Student: The target is a DUF3846 domain-containing protein from Streptomyces: MSIAMLRAVRVTPDGACRTLMVPQQEGPQRAALRDAVGGEPEHAHYGRIGGDAVCAVVHETGRLDGLPPNWLATAFIAQVRGGPLRYCLYGPVVLFGYDARPGRLTDLGDEDDAVLKTSPSDGAPTALHTRQRTTRFPPPGAPHARPEPHPRKT

The starting design is a 77-residue minibinder: MSIDKREIAKMRRFVKTLLKSPDFKEEVEKASKKDPGEFMEYLIKILEKYVGKGSDNPQYVISMAIILIQILQELRR

Backbone model:
Amino acid sequence: MSIAMLRAVRVTPDGACRTLMVPQQEGPQRAALRDAVGGEPEHAHYGRIGGDAVCAVVHETGRLDGLPPNWLATAFIAQVRGGPLRYCLYGPVVLFGYDARPGRLTDLGDEDDAVLKTSPSDGAPTALHTRQRTTRFPPPGAPHARPEPHPRKT
Amino acid sequence: MSIDKREIAKMRRFVKTLLKSPDFKEEVEKASKKDPGEFMEYLIKILEKYVGKGSDNPQYVISMAIILIQILQELRR
Repeated sequence: MSIAMLRAVRVTPDGACRTLMVPQQEGPQRAALRDAVGGEPEHAHYGRIGGDAVCAVVHETGRLDGLPPNWLATAFIAQVRGGPLRYCLYGPVVLFGYDARPGRLTDLGDEDDAVLKTSPSDGAPTALHTRQRTTRFPPPGAPHARPEPHPRKT
Repeated sequence: MSIDKREIAKMRRFVKTLLKSPDFKEEVEKASKKDPGEFMEYLIKILEKYVGKGSDNPQYVISMAIILIQILQELRR
């Protein structure tokens, strides 16, 4: 009777991170992921030496469709790998843990969740709703729609 | 395990201090004009200049890059 759910984090290109509860059952899961990324979902798996692997779910054609770079998700995956990526993730990204044996999604680990949500409101950004003028900080680099190879994993 | 909350708070304060520097802001802006696939690599190099290269823990610098990105995106919201 109970419906099994996975706890993921959805990271949007503006840097917002929200917990997303995703059904574990394949059909409902795919539908939820399609909604979360705004298109057909594509999975990428990233191994971590001595630690839990991570799966990132993205829009399959998001780069080609002109979705913006997701800098925070890209940086997070660089942390998982222990080094920078030579490509970028585009659009909304849904992050799960991944267990290579048996090859299934798991909840995102608590430490990874905390990294993504580290500075929610330590007071720093309250000054401002002058956001209309704040684009002088680095805008996301215009996605130069280059068909970058999707990550192979580890 | 991983970085605790006190260390993260110290990194966040450090990054906020760096963002007051016009030189640092200019370097980050220049990095943002590079190919998106290379942006992370350039951020790490910039941060290493201010942290000191002898870092035994490359994860520390990558964590600072995450914090920098979080702060910049909070400011744009």

Where do they meet?

Tutor: Mainly along a target helix bearing Trp71, Leu72, Ala75, Ala78 and Gln79, and the loop after it, which includes Pro84. The binder's third and fourth helices cover this largely nonpolar patch and add hydrogen bonds around it. The structures and binding effects are all model predictions, so experiments might show something different.

Student: What happens with Leu19→Lys, Phe39→Tyr and Glu41→Pro in the binder? Leu19, in helix 1, has no stable target contact, while in helix 3 Phe39 rests against target Trp71 and Glu41 against Pro84.

Tutor: This mutant ranks lower than the start and has no reliable placement on the target. Proline may disrupt helix 3, but its effect cannot be separated from the others.

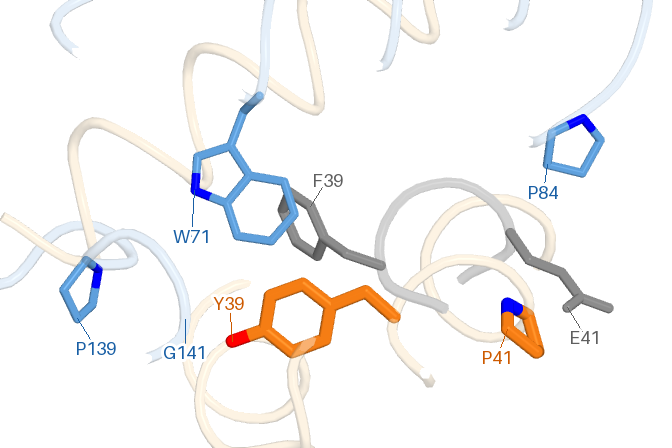
Phe39→Tyr and Glu41→Pro overlaid on the earlier pose near target Trp71 and Pro84, with old side chains gray, new ones orange and target residues blue. Only one of the repeated predictions is pictured each time, with dashes for its possible hydrogen bonds; only those that persist from model to model count as bonds in the text.

Student: And Lys16→Glu? That helix 1 lysine grazes target Asp122 and Ala124.

Tutor: It is predicted to be deleterious. The new contacts are uncertain, but a negative charge in place of a positive one could repel Asp122.

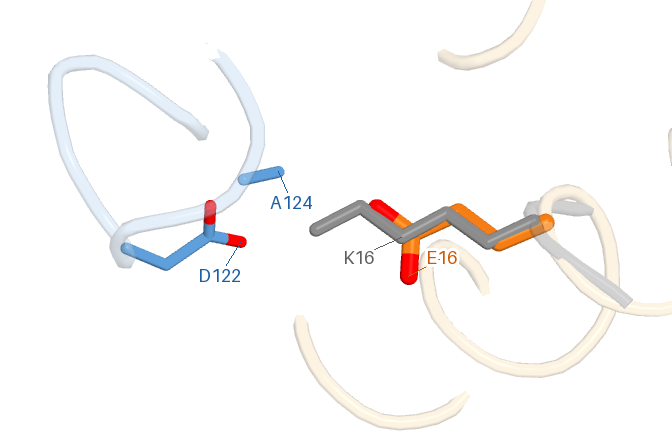
Lys16→Glu overlaid on the earlier pose, with target Asp122 and Ala124.

Student: What about Arg77→Glu, at the binder's tail, where arginine brushes target Asp14 and Ala16?

Tutor: The mutant is predicted to bind more weakly. Its position is unresolved, though here too an acid may be unwelcome beside a target aspartate.

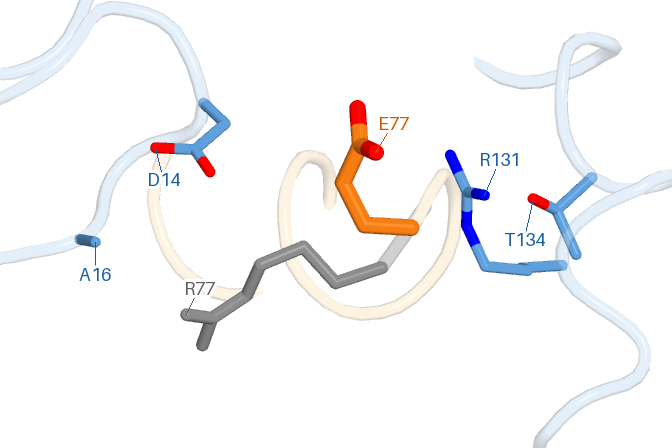
Arg77→Glu overlaid on the earlier pose, with target Asp14 and Ala16.

Student: How do Arg12→His, Gln59→Met and Arg76→Tyr fare? Arg12 skims target Ser119, Gln59 hydrogen-bonds to the backbone of target Gln79, and Arg76 has no regular partner.

Tutor: They rank lower, with no dependable pose. Methionine cannot reproduce glutamine's side-chain hydrogen bonding, which may be part of the cost.

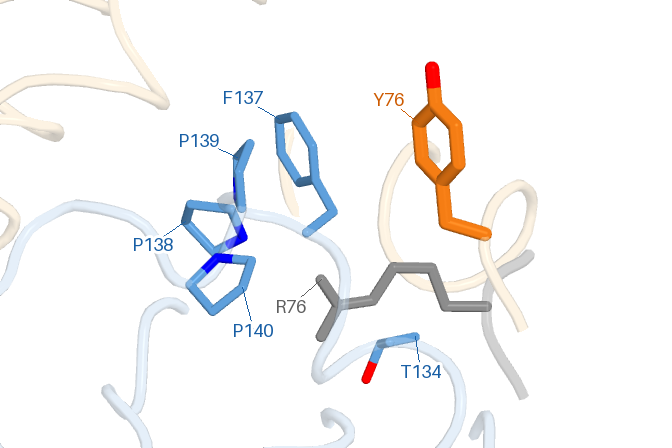
Arg76→Tyr with target Thr134, Phe137 and Pro140.

Student: Consider Val28→Ser in helix 2, Asp35→Ser in the following loop and Arg76→Gln in helix 4. None of the old residues consistently meets the target.

Tutor: The combination is predicted to be deleterious. No clear binding arrangement emerges, and the contacts do not explain the loss.

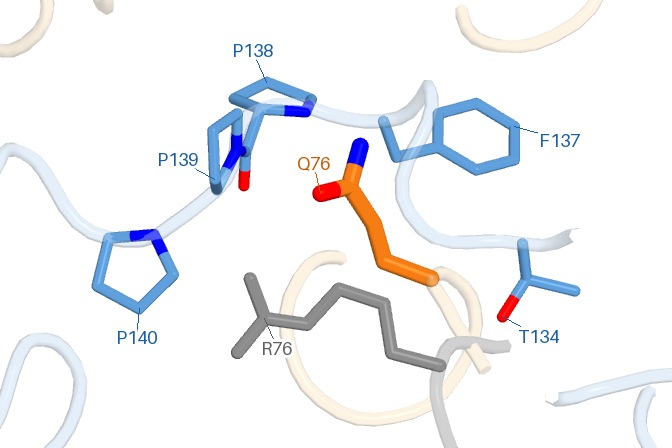
Arg76→Gln overlaid on the earlier pose, with target Thr134 and Phe137.

Student: What of Leu19→Glu, Leu72→Thr and Gln73→Ile? Leu19 lacks a steady partner, the binder's Leu72 grazes target Phe137, and Gln73 hydrogen-bonds to the backbone of target Pro13.

Tutor: This mutant ranks lower and cannot be placed with confidence. Isoleucine has no side-chain donor for Pro13, although replacing the leucines with polar residues could also unsettle the binder's fold.

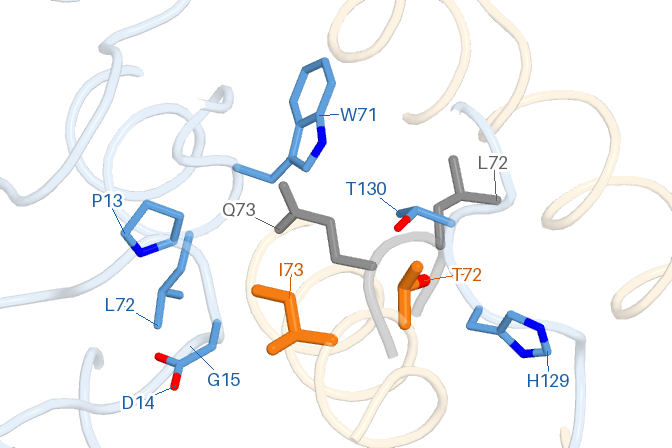
Gln73→Ile and Leu72→Thr with target Pro13, Asp14 and Trp71.

Student: And Ile8→Gln, Asp35→Glu and Ile69→Asp? Only Ile69, in helix 4, has lasting contacts, against target Trp71 and Leu72.

Tutor: Binding is predicted to be weaker, and the pose is uncertain. Burying a charge against those hydrophobic side chains would be costly, so Asp69 is a plausible cause, though it is not tested alone.

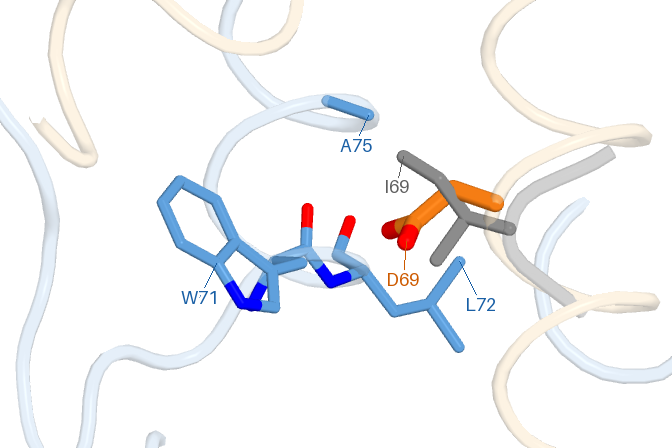
Ile69→Asp overlaid on the earlier pose, with target Trp71, Leu72 and Ala75.

Student: Take Met40→Gln, Glu41→Lys and Glu74→Asp. Met40 lies against target Ala75 and Ala78, Glu41 meets Pro84, and Glu74 brushes Ser119 and Pro120.

Tutor: Together they rank lower, without a trustworthy pose. Polar glutamine may suit the alanine surface poorly, but any of the three could contribute.

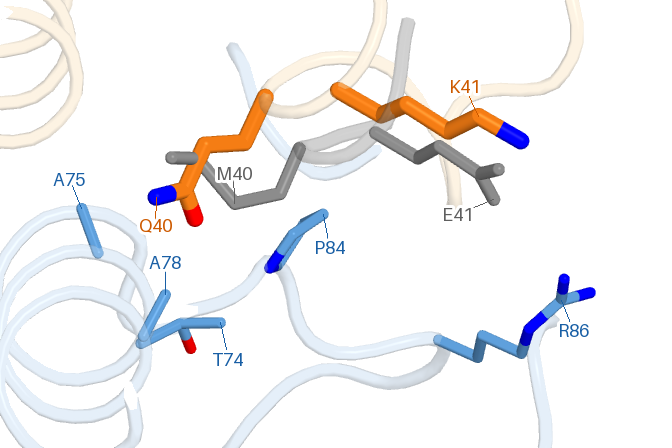
Met40→Gln and Glu41→Lys with target Ala75, Ala78 and Pro84.

Student: What about Leu72→Phe, Glu74→Leu and Arg76→Leu in helix 4? Leu72 only skims target Phe137, Glu74 skims Ser119 and Pro120, and Arg76 has no stable contact.

Tutor: The set is predicted to be neutral, so the start remains the current lead. In a shifted pose, Leu74 settles against target Pro120, Leu76 grazes Pro140, and Phe72 finds no regular partner. These peripheral contacts seem to add little overall.

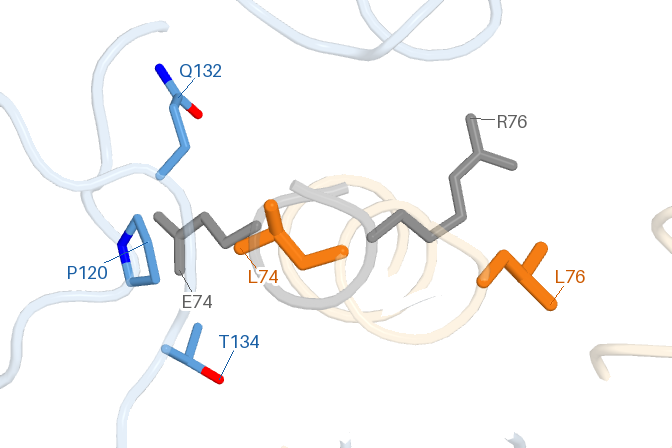
Arg76→Leu and Glu74→Leu with target Pro120, Gln132 and Thr134, the old binder overlaid on the new pose.

Student: How about Lys16→Asn, Gly37→Val and Arg76→Asp? Lys16 brushes target Asp122 and Ala124, Gly37 in helix 3 lightly meets the target loop from Leu85 to Cys88, and Arg76 lacks a partner.

Tutor: The mutant ranks lower, and its placement is unreliable. Valine might fit poorly against that loop, or the lost positive charges might matter.

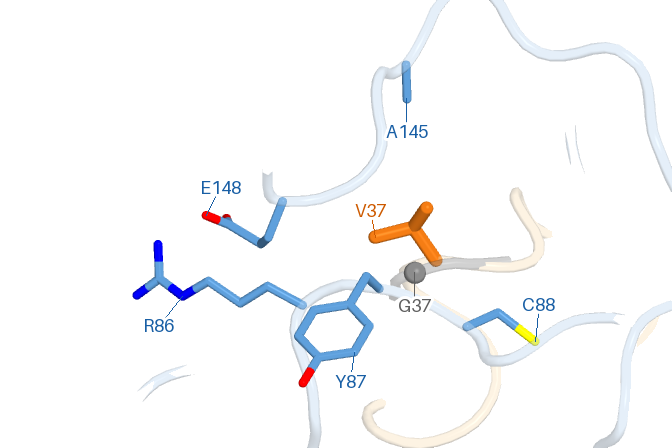
Gly37→Val with target Arg86, Tyr87 and Cys88.

Student: And Lys25→Val, at a helix 2 position with no consistent target contact?

Tutor: It ranks about level with the current lead and is not kept. That fits a position outside the interface, although the mutant's pose is uncertain.

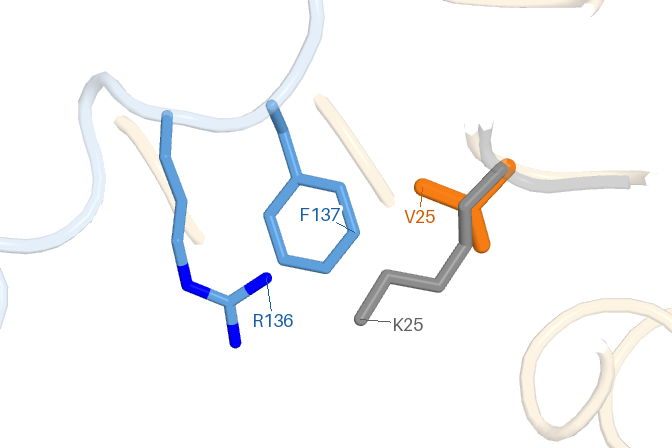
Lys25→Val overlaid on the earlier pose, with target Arg136 and Phe137.

Student: What does Gly37→Asp do? The glycine only brushes the target loop from Leu85 to Cys88.

Tutor: This mutant is predicted to bind far more tightly and becomes the current lead. Asp37 forms a salt bridge with target Arg63 and hydrogen-bonds to Tyr90 and the backbone of Cys88. It also lies against target Tyr87, with a hydrogen bond between their backbones. The pose shifts, and binder Arg77 gains a hydrogen bond to the backbone of target Gly15. The short carboxylate probably satisfies a cluster of donors that neither glycine nor valine can engage through a side chain.

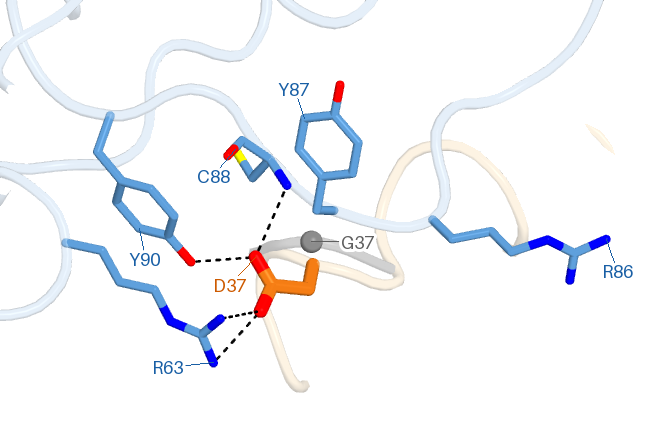
Gly37→Asp with target Arg63, Tyr87, Cys88 and Tyr90, the old binder overlaid on the new pose.

Student: With Asp37 in place, what about Lys16→Glu? The lysine now skims the target from Pro120 to Gly123, including Asp122.

Tutor: It ranks lower than the current lead. Glu16 has no lasting contact, the binder moves, and Arg77 loses its bond to target Gly15. Repulsion from Asp122 is again a reasonable inference.

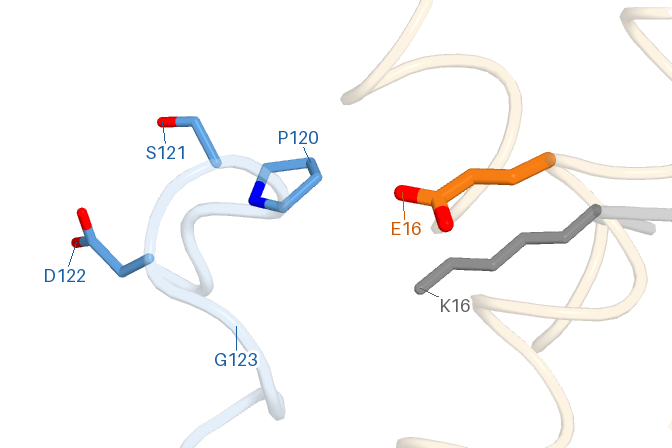
Lys16→Glu with target Pro120, Ser121, Asp122 and Gly123.

Student: And Met40→Val? In the current lead, this helix 3 methionine rests on target Thr74 and Ala75.

Tutor: The mutation is predicted to be beneficial and joins Asp37 in the current lead. Val40 keeps the same partners, while the pose adjusts and binder Glu74 comes to rest against target Pro120. A compact nonpolar side chain may fit here more neatly than flexible methionine or polar glutamine.

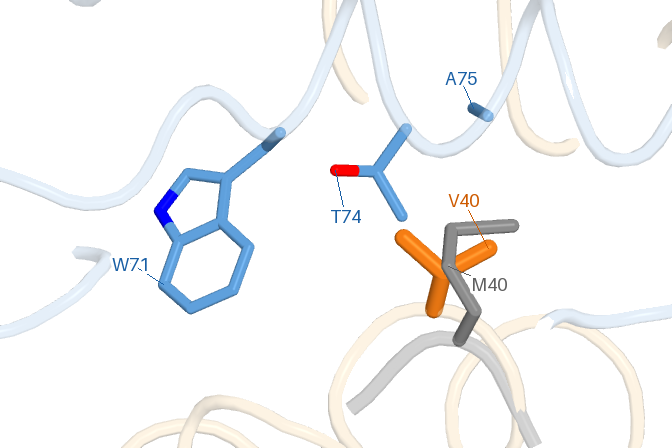
Met40→Val with target Trp71, Thr74 and Ala75, the old binder overlaid on the new pose.

Student: What follows from Met1→Ser, Ser32→Met and Glu41→Ala? Met1 lies against target Glu111, Ser32 in helix 2 has no regular partner, and Glu41 meets Pro84.

Tutor: This mutant ranks higher, and all three mutations pass into the current lead. With the binder repositioned, Ser1 has no stable contact, Met32 reaches target Pro147, and Ala41 still meets Pro84. The added nonpolar contact may help, as may alanine, which favors a helix, unlike proline, and is uncharged, unlike glutamate or lysine. No single mutation can be given the credit.

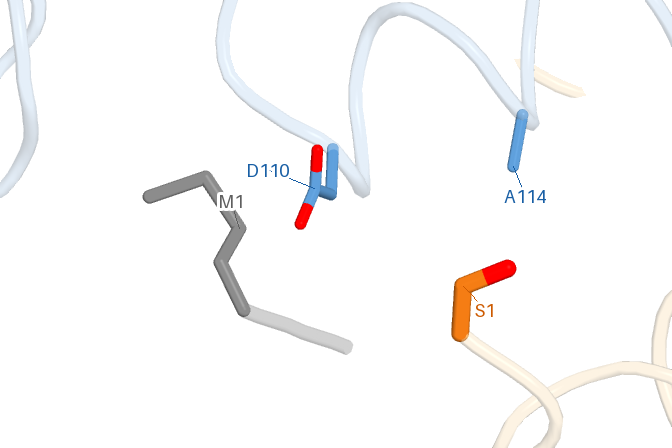
Met1→Ser with target Asp110 and Ala114, the old binder overlaid on the new pose.

Student: How does Lys16→Glu fare in this background, where the lysine has no consistent target contact?

Tutor: Here it is predicted to be neutral, and it is not carried forward. The pose shifts, and Glu16 also lacks a partner. Its earlier penalty probably depends on position 16 lying close to target Asp122.

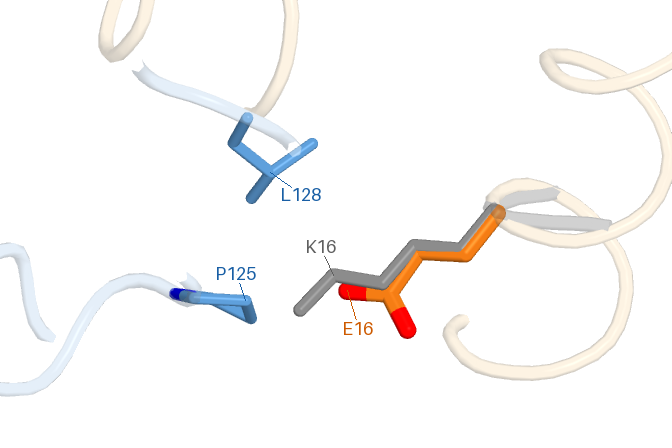
Lys16→Glu with target Pro125 and Leu128, the old binder overlaid on the new pose.

Student: And Ile62→Glu? That helix 4 isoleucine sits against target Ala78, Gln79 and Gly82.

Tutor: The mutant is predicted to bind more weakly. Glu62 still meets Ala78 and Gln79 and adds a hydrogen bond to the backbone of target Gly83, but the pose moves and binder Ser63 loses its hydrogen bond to Gln79. The new bond probably cannot repay that loss and the cost of partly burying a charge.

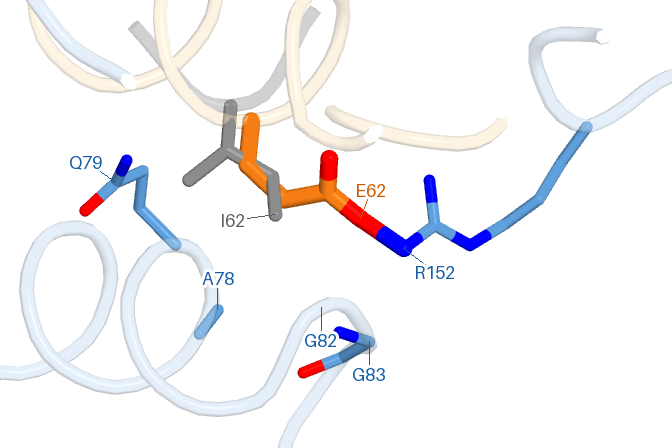
Ile62→Glu with target Ala78, Gln79, Gly82 and Gly83, the old binder overlaid on the new pose.

Student: Which design is best overall?

Tutor: The one carrying Met1→Ser, Ser32→Met, Gly37→Asp, Met40→Val and Glu41→Ala. It ranks far higher than the start, and its interface is predicted with confidence. Its sequence is: SSIDKREIAKMRRFVKTLLKSPDFKEEVEKAMKKDPDEFVAYLIKILEKYVGKGSDNPQYVISMAIILIQILQELRR

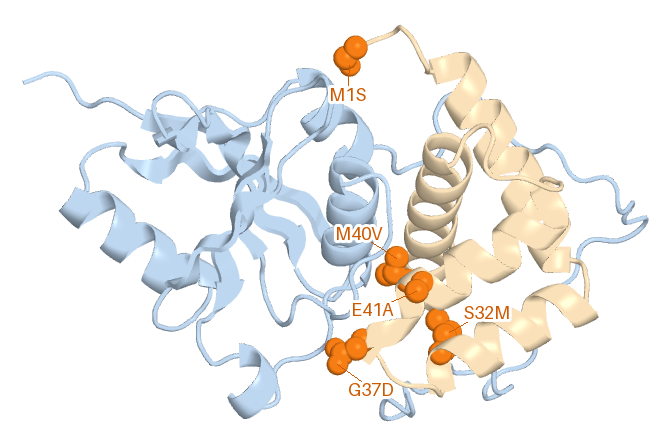
The whole final complex, with the target pale blue, the binder pale orange and side chains that differ from the start as orange spheres.

Student: So what does this target want from a binder?

Tutor: The predictions favor a nonpolar face with well-placed polar anchors. The clearest gain comes from aspartate at binder position 37, facing target Arg63, Tyr90 and the Cys88 backbone. Along the same helix, they favor compact Val40 against target Thr74 and Ala75, with Phe39 on Trp71 and Ala41 and Ile44 on Pro84. Ala41, Met32 and Ser1 are supported only as a group.

In helix 4, hydrophobic Ile62, Ile66 and Ile69 cover the target helix. Binder Gln59 and Ser63 hydrogen-bond to target Gln79, while Gln70 and Gln73 reach target backbone groups, although these polar residues are not tested singly.

The predictions disfavor glutamate at binder positions 62 and 77, and at 16 when it lies near target Asp122. Less directly, the combined mutants argue against a charge at 69, proline in helix 3, and nonpolar replacements for Gln59 or Gln73.